The starting design is a nanobody set against a largely helical surface of an Hpt domain-containing protein from Pseudarthrobacter.

Target: MKEHMAIHAGGQVFDTAALTNLAEQLQSVTAARNYAEAFVDLLPERYEHILDALGNDDIPASLNAVLSLKANAHMVGSLAMEQTCQTLYRYVRAGDTSAAAQYAPLLSADIHAATEAIAEFLNAVPRWHDK

Starting nanobody: QVQLQESGGGLVQAGGSLRLSCAGSGRPLSDFVIAWFRQAPGKEREFVSSIASTTDITVYRDSVKGRFTIARDNAANAVYLQMNSLKPEDTAVYYCAAADSETRTIYWGQGTQVTVSS

Here is the predicted structure of the unmutated complex.
Amino acid sequence: MKEHMAIHAGGQVFDTAALTNLAEQLQSVTAARNYAEAFVDLLPERYEHILDALGNDDIPASLNAVLSLKANAHMVGSLAMEQTCQTLYRYVRAGDTSAAAQYAPLLSADIHAATEAIAEFLNAVPRWHDK
Amino acid sequence: QVQLQESGGGLVQAGGSLRLSCAGSGRPLSDFVIAWFRQAPGKEREFVSSIASTTDITVYRDSVKGRFTIARDNAANAVYLQMNSLKPEDTAVYYCAAADSETRTIYWGQGTQVTVSS
Repeated sequence: MKEHMAIHAGGQVFDTAALTNLAEQLQSVTAARNYAEAFVDLLPERYEHILDALGNDDIPASLNAVLSLKANAHMVGSLAMEQTCQTLYRYVRAGDTSAAAQYAPLLSADIHAATEAIAEFLNAVPRWHDK
Repeated sequence: QVQLQESGGGLVQAGGSLRLSCAGSGRPLSDFVIAWFRQAPGKEREFVSSIASTTDITVYRDSVKGRFTIARDNAANAVYLQMNSLKPEDTAVYYCAAADSETRTIYWGQGTQVTVSS
């Protein structure tokens, strides 16, 4: 079976192989689908948590929140969000929470794009639609 | 490449309403995710609301849900933030931002002051 090479949403390219690889590692399409759906459902809360930690200049909380989102973005194939998180991580580690906060609109865009791309992938690929 | 200008800020009593406008020039705002941020004195900018470029799906900070509404008007090349039931903690400079995720570019407006008196 052949997965799509890429899905475009919000001007971004998503790695559709990431969720297929997760399903293979878990030996369960259902488990991978649940992971992707939970990821999308939690995005607004994760985003608010990152921005609140930055706004309070809480370096440990900011690092933890950004790294957690980066890892989840990697697992679902959101390449742009992973890159944004890496940039945010770099600013926070350097102690520059102001720069990190000013970079945040790209994370807003990444959240919208990831939500659309994952929904499109899960509904367009037959084995993901029912499982 | 795109220029953003906020307007509609001012002084309002608690419980009042304001509508902020983010007017775009140079490019259509429909090319971007548009987000509102706010910055209170001594704090970093915090997220308020955003609207998707094509689907008009919206996201809100928990503390403003049910009180604030973001809407896009492509004919006017503008995005609005309707703010109802305003509270003193909503006092801040409000900024709009346009995010182009294809080019990884952020455009910020100059900000508009909102002051909510108790």

Residues are numbered sequentially along each chain, not by an antibody scheme. The nanobody's CDR3 loop lies over target Pro105 and Leu106, CDR2 meets target His112 and Glu116, and Val33 of CDR1 rests on target Ser108, Ala109 and His112. The framework also takes part, with Arg61 forming salt bridges to target Glu48 and Asp52.

All structures and outcomes here come from computation, and none has been measured. Every swap is in the nanobody, and each mutant is built from and compared with the running best, initially the starting design.

## Mutant 1

Problem: What happens with glycine in place of Ala52 in CDR2, plus aspartate in place of Ser101 and lysine in place of Arg104 in CDR3?

Solution: The modelled interface deteriorates sharply, and the starting design stays. Originally, Ala52 touches target His112, Ser101 hydrogen-bonds to target Gly10 and Gln12, and Arg104 engages target Thr84, Leu106 and Asp110. The mutant cannot be placed reliably, and no single swap can be blamed.

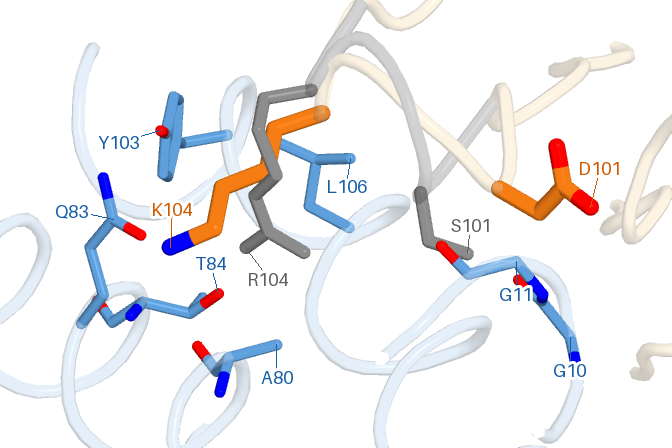
Lys104 and Asp101 laid onto the earlier pose near target Gly10, Thr84 and Leu106, with old side chains gray, new ones orange and target residues blue. Only one of the repeated predictions is pictured each time, with dashes for its possible hydrogen bonds; only those that persist from model to model count as bonds in the text.

## Mutant 2

Problem: How does isoleucine in place of Ala99 in CDR3 fare?

Solution: The predicted effect is strongly positive, making this the running best. Alanine touches target Pro105 and Leu106; isoleucine keeps only Leu106, but its larger hydrophobic side chain probably buries more surface. Elsewhere, binder Ile57 gains contact with target Glu116, while some framework contacts disappear.

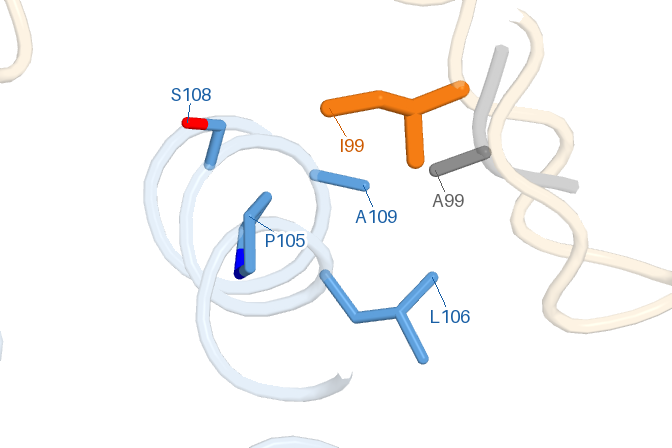
Isoleucine in place of Ala99, with target Pro105, Leu106, Ser108 and Ala109.

## Mutant 3

Problem: What does glycine in place of Ala52 do alone?

Solution: The modelled interface improves, and the swap is carried forward. Where alanine leans on target His112, glycine makes a backbone hydrogen bond to it. Removing the methyl group plausibly lets the loop approach more closely.

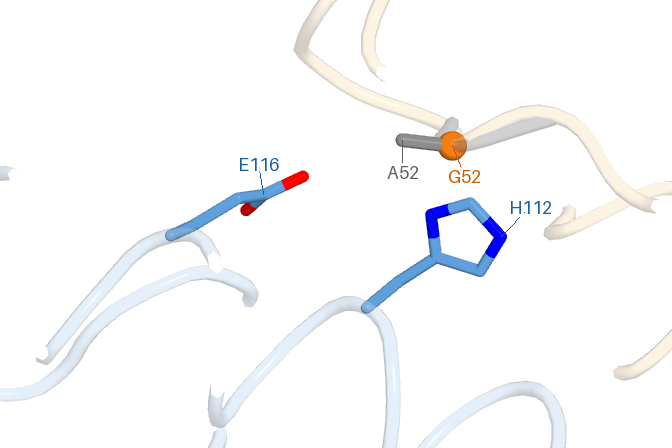
Glycine in place of Ala52, with target His112 and Glu116.

## Mutant 4

Problem: What follows from leucine in place of Ile99?

Solution: This swap is predicted to diminish binding and is dropped. Leucine contacts target Ser108 and Ala109 instead of Leu106. It matches isoleucine in size but branches farther from the backbone, which suggests that shape matters here.

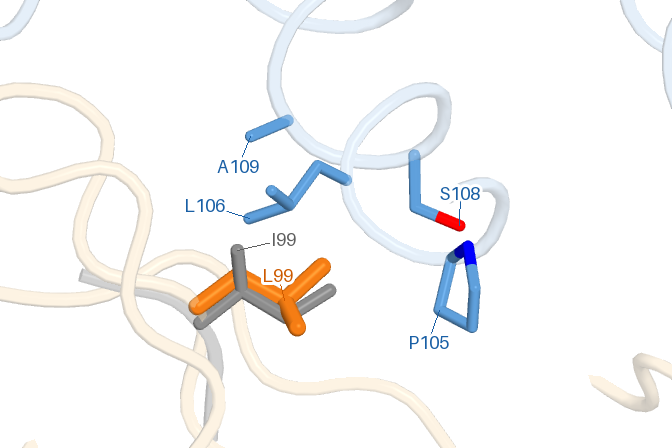
Leucine in place of Ile99, with target Leu106, Ser108 and Ala109.

## Mutant 5

Problem: What comes of tyrosine in place of Phe32 in CDR1, arginine in place of Thr54 in CDR2 and alanine in place of Ser101 in CDR3?

Solution: Together they are predicted to boost binding, and all three join the running best. Position 54 trades a hydrogen bond to target Glu116 for a salt bridge to target Glu120, a natural pairing for arginine. Neither residue at 32 has lasting target contact, and position 101 only grazes the target before and after. The salt bridge is a plausible cause, though this mutant does not isolate it.

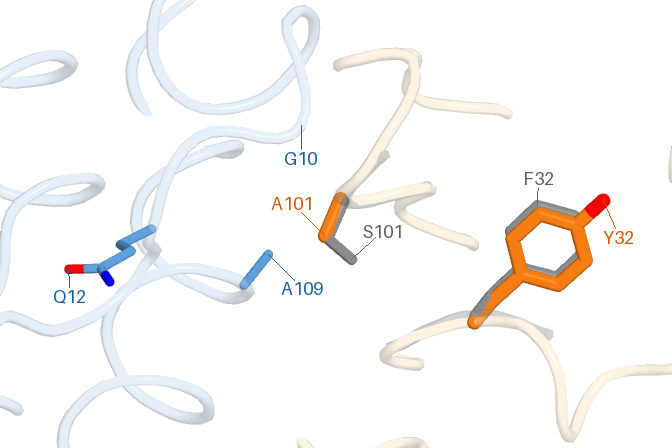
Alanine in place of Ser101 and tyrosine in place of Phe32, with target Gly10, Gln12 and Ala109.

## Mutant 6

Problem: Does leucine in place of Ile57 in CDR2 matter?

Solution: The modelled interface is essentially unchanged, so Ile57 stays. Both side chains lie against target Thr115, and leucine's loss of contact with target Glu116 seems to cost little.

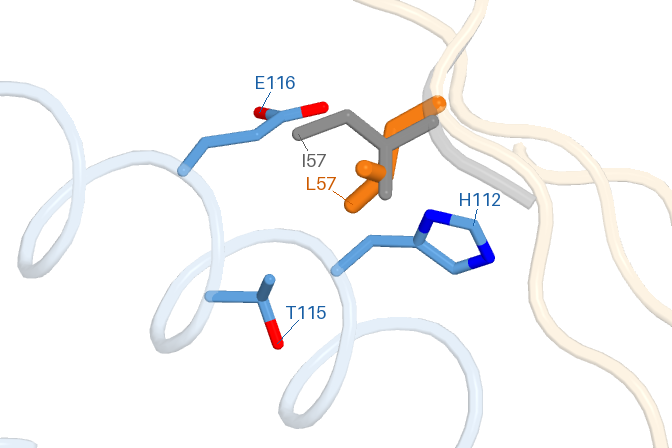
Leucine in place of Ile57, with target His112, Thr115 and Glu116.

## Mutant 7

Problem: What happens with aspartate in place of Val33, lysine in place of Ile57 and valine in place of Arg104?

Solution: The predicted effect is strongly negative, and the mutant is discarded. No dependable pose emerges. Charges replace hydrophobic side chains that rested on target Ser108, Ala109 and His112 (Val33) and on Thr115 and Glu116 (Ile57), while valine cannot reproduce arginine's salt bridge to target Asp110. Any of these could contribute.

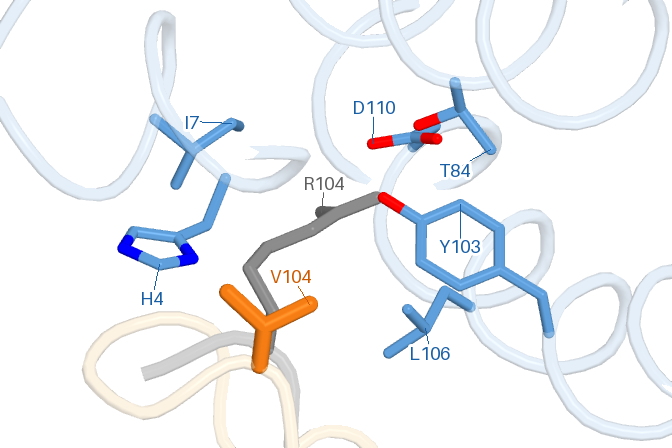
Valine in place of Arg104, laid onto the earlier pose, with target Thr84, Leu106 and Asp110.

## Mutant 8

Problem: How do alanine in place of Val59 in CDR2, valine in place of Ile99 and serine in place of Glu102 in CDR3 fare together?

Solution: The modelled interface deteriorates greatly, and none is kept. Val59 sits against target Pro44 and His112, which alanine hardly reaches. Val99 retains target Leu106 and adds Ala109, while position 102 remains peripheral. Smaller hydrophobic side chains may fill the interface less well, but the swaps are not separated here.

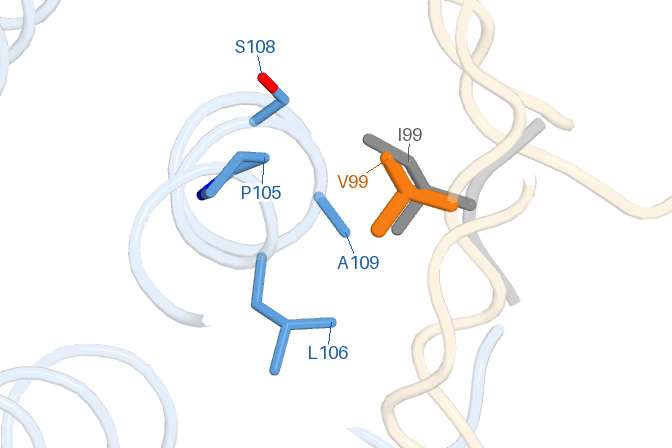
Valine in place of Ile99, with target Pro105, Leu106 and Ala109.

## Mutant 9

Problem: What about serine in place of Glu102 alone?

Solution: The predicted effect is neutral, and Glu102 stays. Glutamate only brushes target His8, and serine has no lasting contact. The previous mutant's loss therefore probably stems from position 59, position 99 or both.

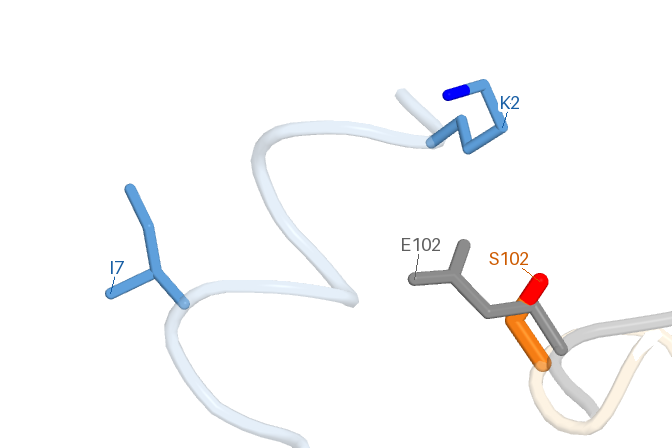
Serine in place of Glu102, with target Lys2 and Ile7.

## Mutant 10

Problem: What results from asparagine in place of both Gly52 and Thr55, with tryptophan in place of Ile106 in CDR3?

Solution: The set is predicted to diminish binding severely and is rejected. In the running best, Gly52 and Thr55 hydrogen-bond to target His112 and Glu116 respectively, and Ile106 covers target Pro105 and Leu106. All three replacements are bulkier, so crowding may be why the mutant has no reliable placement.

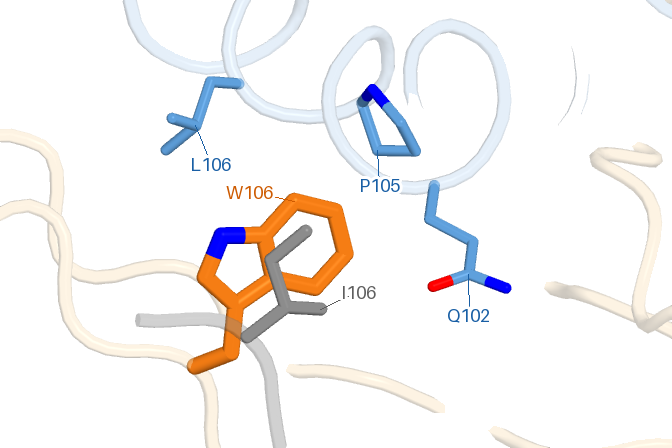
Tryptophan in place of Ile106, with target Gln102, Pro105 and Leu106.

## Mutant 11

Problem: What does glycine in place of Arg54 do?

Solution: The modelled interface deteriorates, so Arg54 is retained. The salt bridge to target Glu120 disappears, and binder Ser50 stops packing against target His112. Binder Glu102 gains contact with target Gly10, apparently too little to compensate. This supports a useful role for the arginine.

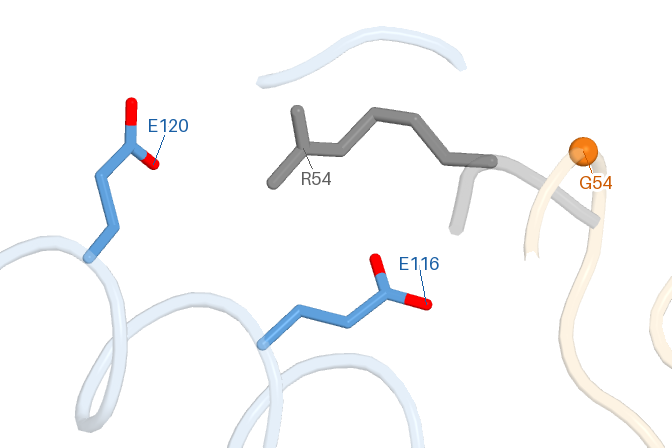
Glycine in place of Arg54, with target Glu116 and Glu120.

## Mutant 12

Problem: What follows from glycine in place of Ser50 and methionine in place of Ile51 in CDR2, with valine in place of Ile106?

Solution: The predicted effect is heavily negative, and the running best stands. Glycine lacks the hydroxyl that serine offers target His112, and valine has less bulk to cover target Pro105 and Leu106; Ile51 only skims His112 to begin with. The mutant's pose is too uncertain to show which change matters.

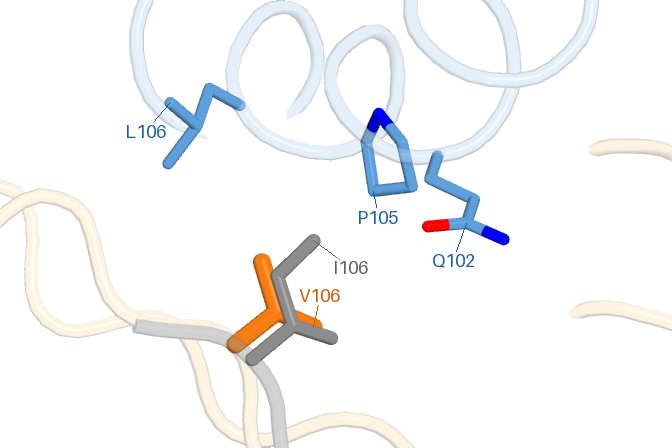
Valine in place of Ile106, with target Gln102, Pro105 and Leu106.

## Mutant 13

Problem: How does tryptophan in place of Ala35 in CDR1 fare?

Solution: The modelled interface deteriorates drastically, and Ala35 stays. Alanine just reaches target Ser108, whereas the mutant yields no trustworthy pose. A light contact need not mean spare room, and the large indole ring probably does not fit.

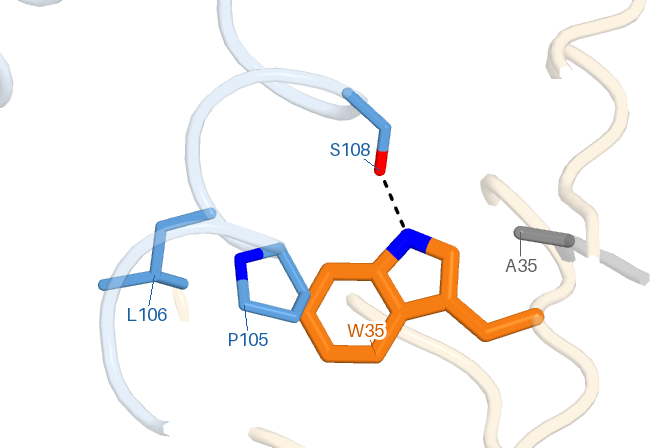
Tryptophan in place of Ala35, with target Pro105, Leu106 and Ser108.

## Mutant 14

Problem: What happens with leucine in place of Ser50?

Solution: Predicted binding is diminished, and the swap is dropped. Serine hydrogen-bonds to and rests against target His112. The mutant docks differently, with leucine against target Leu26 and Tyr35, suggesting that the original pose depends on a small polar residue here.

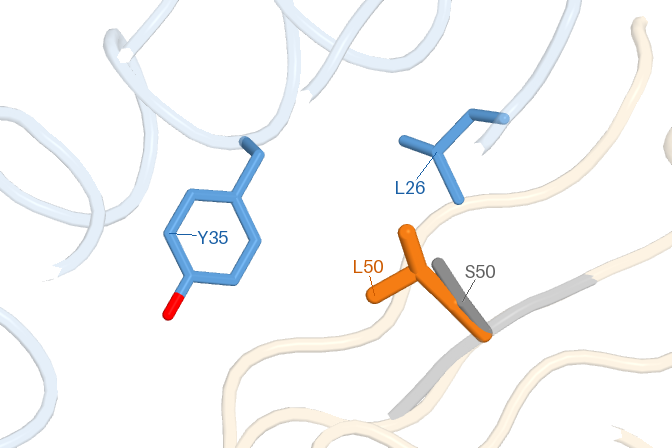
Leucine in place of Ser50, with the old binder laid onto the new pose beside target Leu26 and Tyr35.

## Mutant 15

Problem: What is the effect of tyrosine in place of Arg104?

Solution: It is predicted to be strongly negative, so Arg104 remains. Arginine hydrogen-bonds to target Thr84, lies along Leu106 and pairs with Asp110; with tyrosine, no convincing pose is found. Every mutant replacing this arginine fares badly, even the one with lysine, though only this one isolates the position. Its reach and charged guanidinium group may both matter.

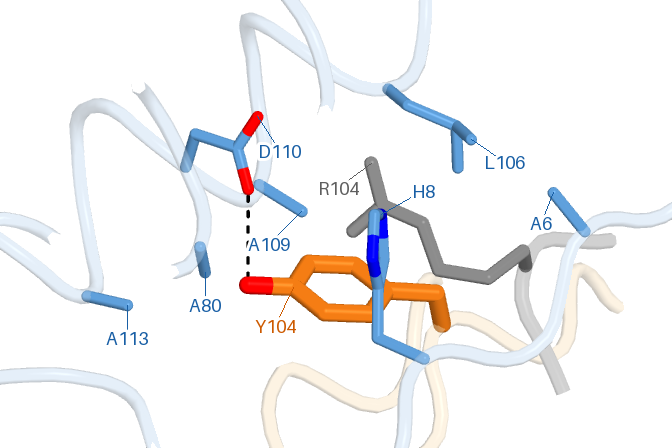
Tyrosine in place of Arg104, with target Leu106, Ala109 and Asp110.

## Mutant 16

Problem: What comes of asparagine in place of Ile99?

Solution: The modelled interface deteriorates steeply, and Ile99 is kept. Asparagine leaves target Leu106 and touches Ala109 instead. A polar amide is probably a poor match for this hydrophobic patch.

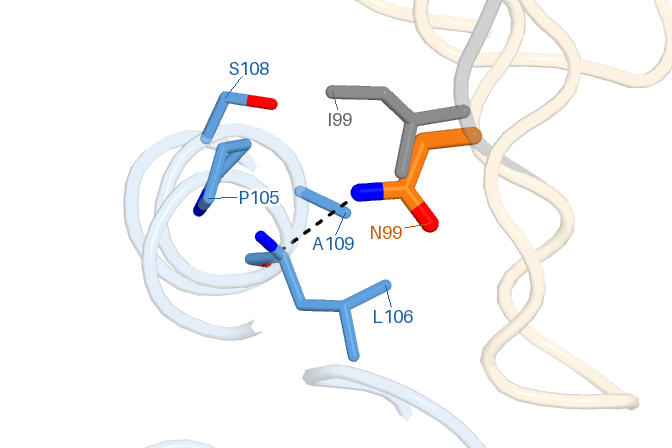
Asparagine in place of Ile99, with target Leu106, Ser108 and Ala109.

## Mutant 17

Problem: What does asparagine in place of Gly52 do alone?

Solution: It is predicted to diminish binding greatly and is not adopted. Like the original alanine, asparagine rests against target His112 without the backbone hydrogen bond. Both results suggest that a side chain here obstructs the closer approach.

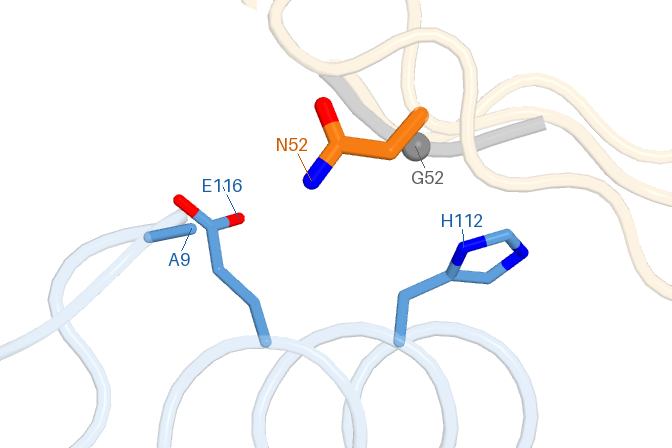
Asparagine in place of Gly52, with target Ala9, His112 and Glu116.

## Mutant 18

Problem: How do asparagine in place of Ile51, tyrosine in place of Thr55 and serine in place of Val59 fare?

Solution: The predicted effect is sharply negative, leaving the running best unchanged. Tyr55 lies against target Glu116 and Glu120, moving its hydrogen bond from the former to the latter. Ser59 loses target His112 and only grazes Pro44, while position 51 stays marginal. Binder Ser50 also stops packing on His112, though Ile57 reaches it and Arg61 regains a salt bridge to target Asp52. The gains apparently fall short, but no swap can be singled out.

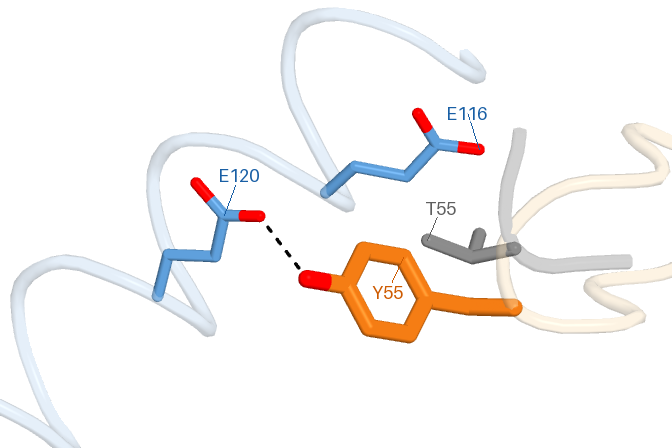
Tyrosine in place of Thr55, with target Glu116 and Glu120.

## What this target wants from a binder

The overall best is mutant 5, which differs from the start by Tyr32, Gly52, Arg54, Ile99 and Ala101. Its modelled interface is greatly improved and is predicted with confidence.

Final nanobody: QVQLQESGGGLVQAGGSLRLSCAGSGRPLSDYVIAWFRQAPGKEREFVSSIGSRTDITVYRDSVKGRFTIARDNAANAVYLQMNSLKPEDTAVYYCAAIDAETRTIYWGQGTQVTVSS

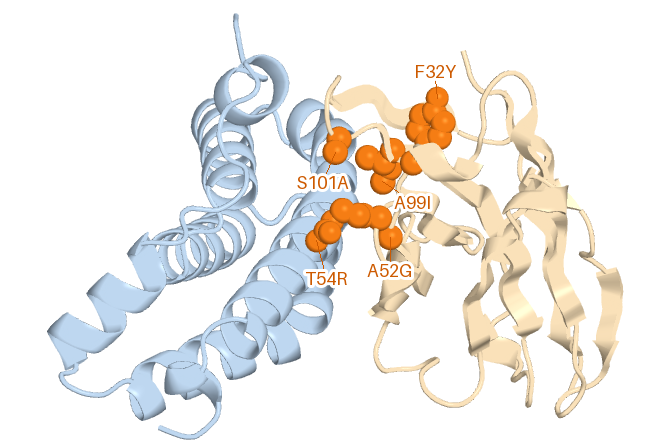
The final complex, with the target pale blue, the binder pale orange and side chains that differ from the start as orange spheres.

The predictions favor hydrophobic cover for target Pro105 and Leu106, supplied by binder Ile99 and Ile106 with framework Phe37 and Trp108. At position 99, isoleucine outperforms alanine, leucine and asparagine. Around target His112, they favor glycine at 52 and a small hydrogen-bonding serine at 50. Val33 and Val59 also pack there, although their importance is only probed in combined swaps.

Arginines suit the target's acidic residues: Arg104 pairs with Asp110, Arg54 with Glu120 and the untested Arg61 with Glu48. Binder Thr55 adds a hydrogen bond to target Glu116. Leucine at 57 and serine at 102 are tolerated without gain. The predictions argue against bulk at 35, 50 or 52, a polar side chain at 99, and giving up the arginine at 54 or 104.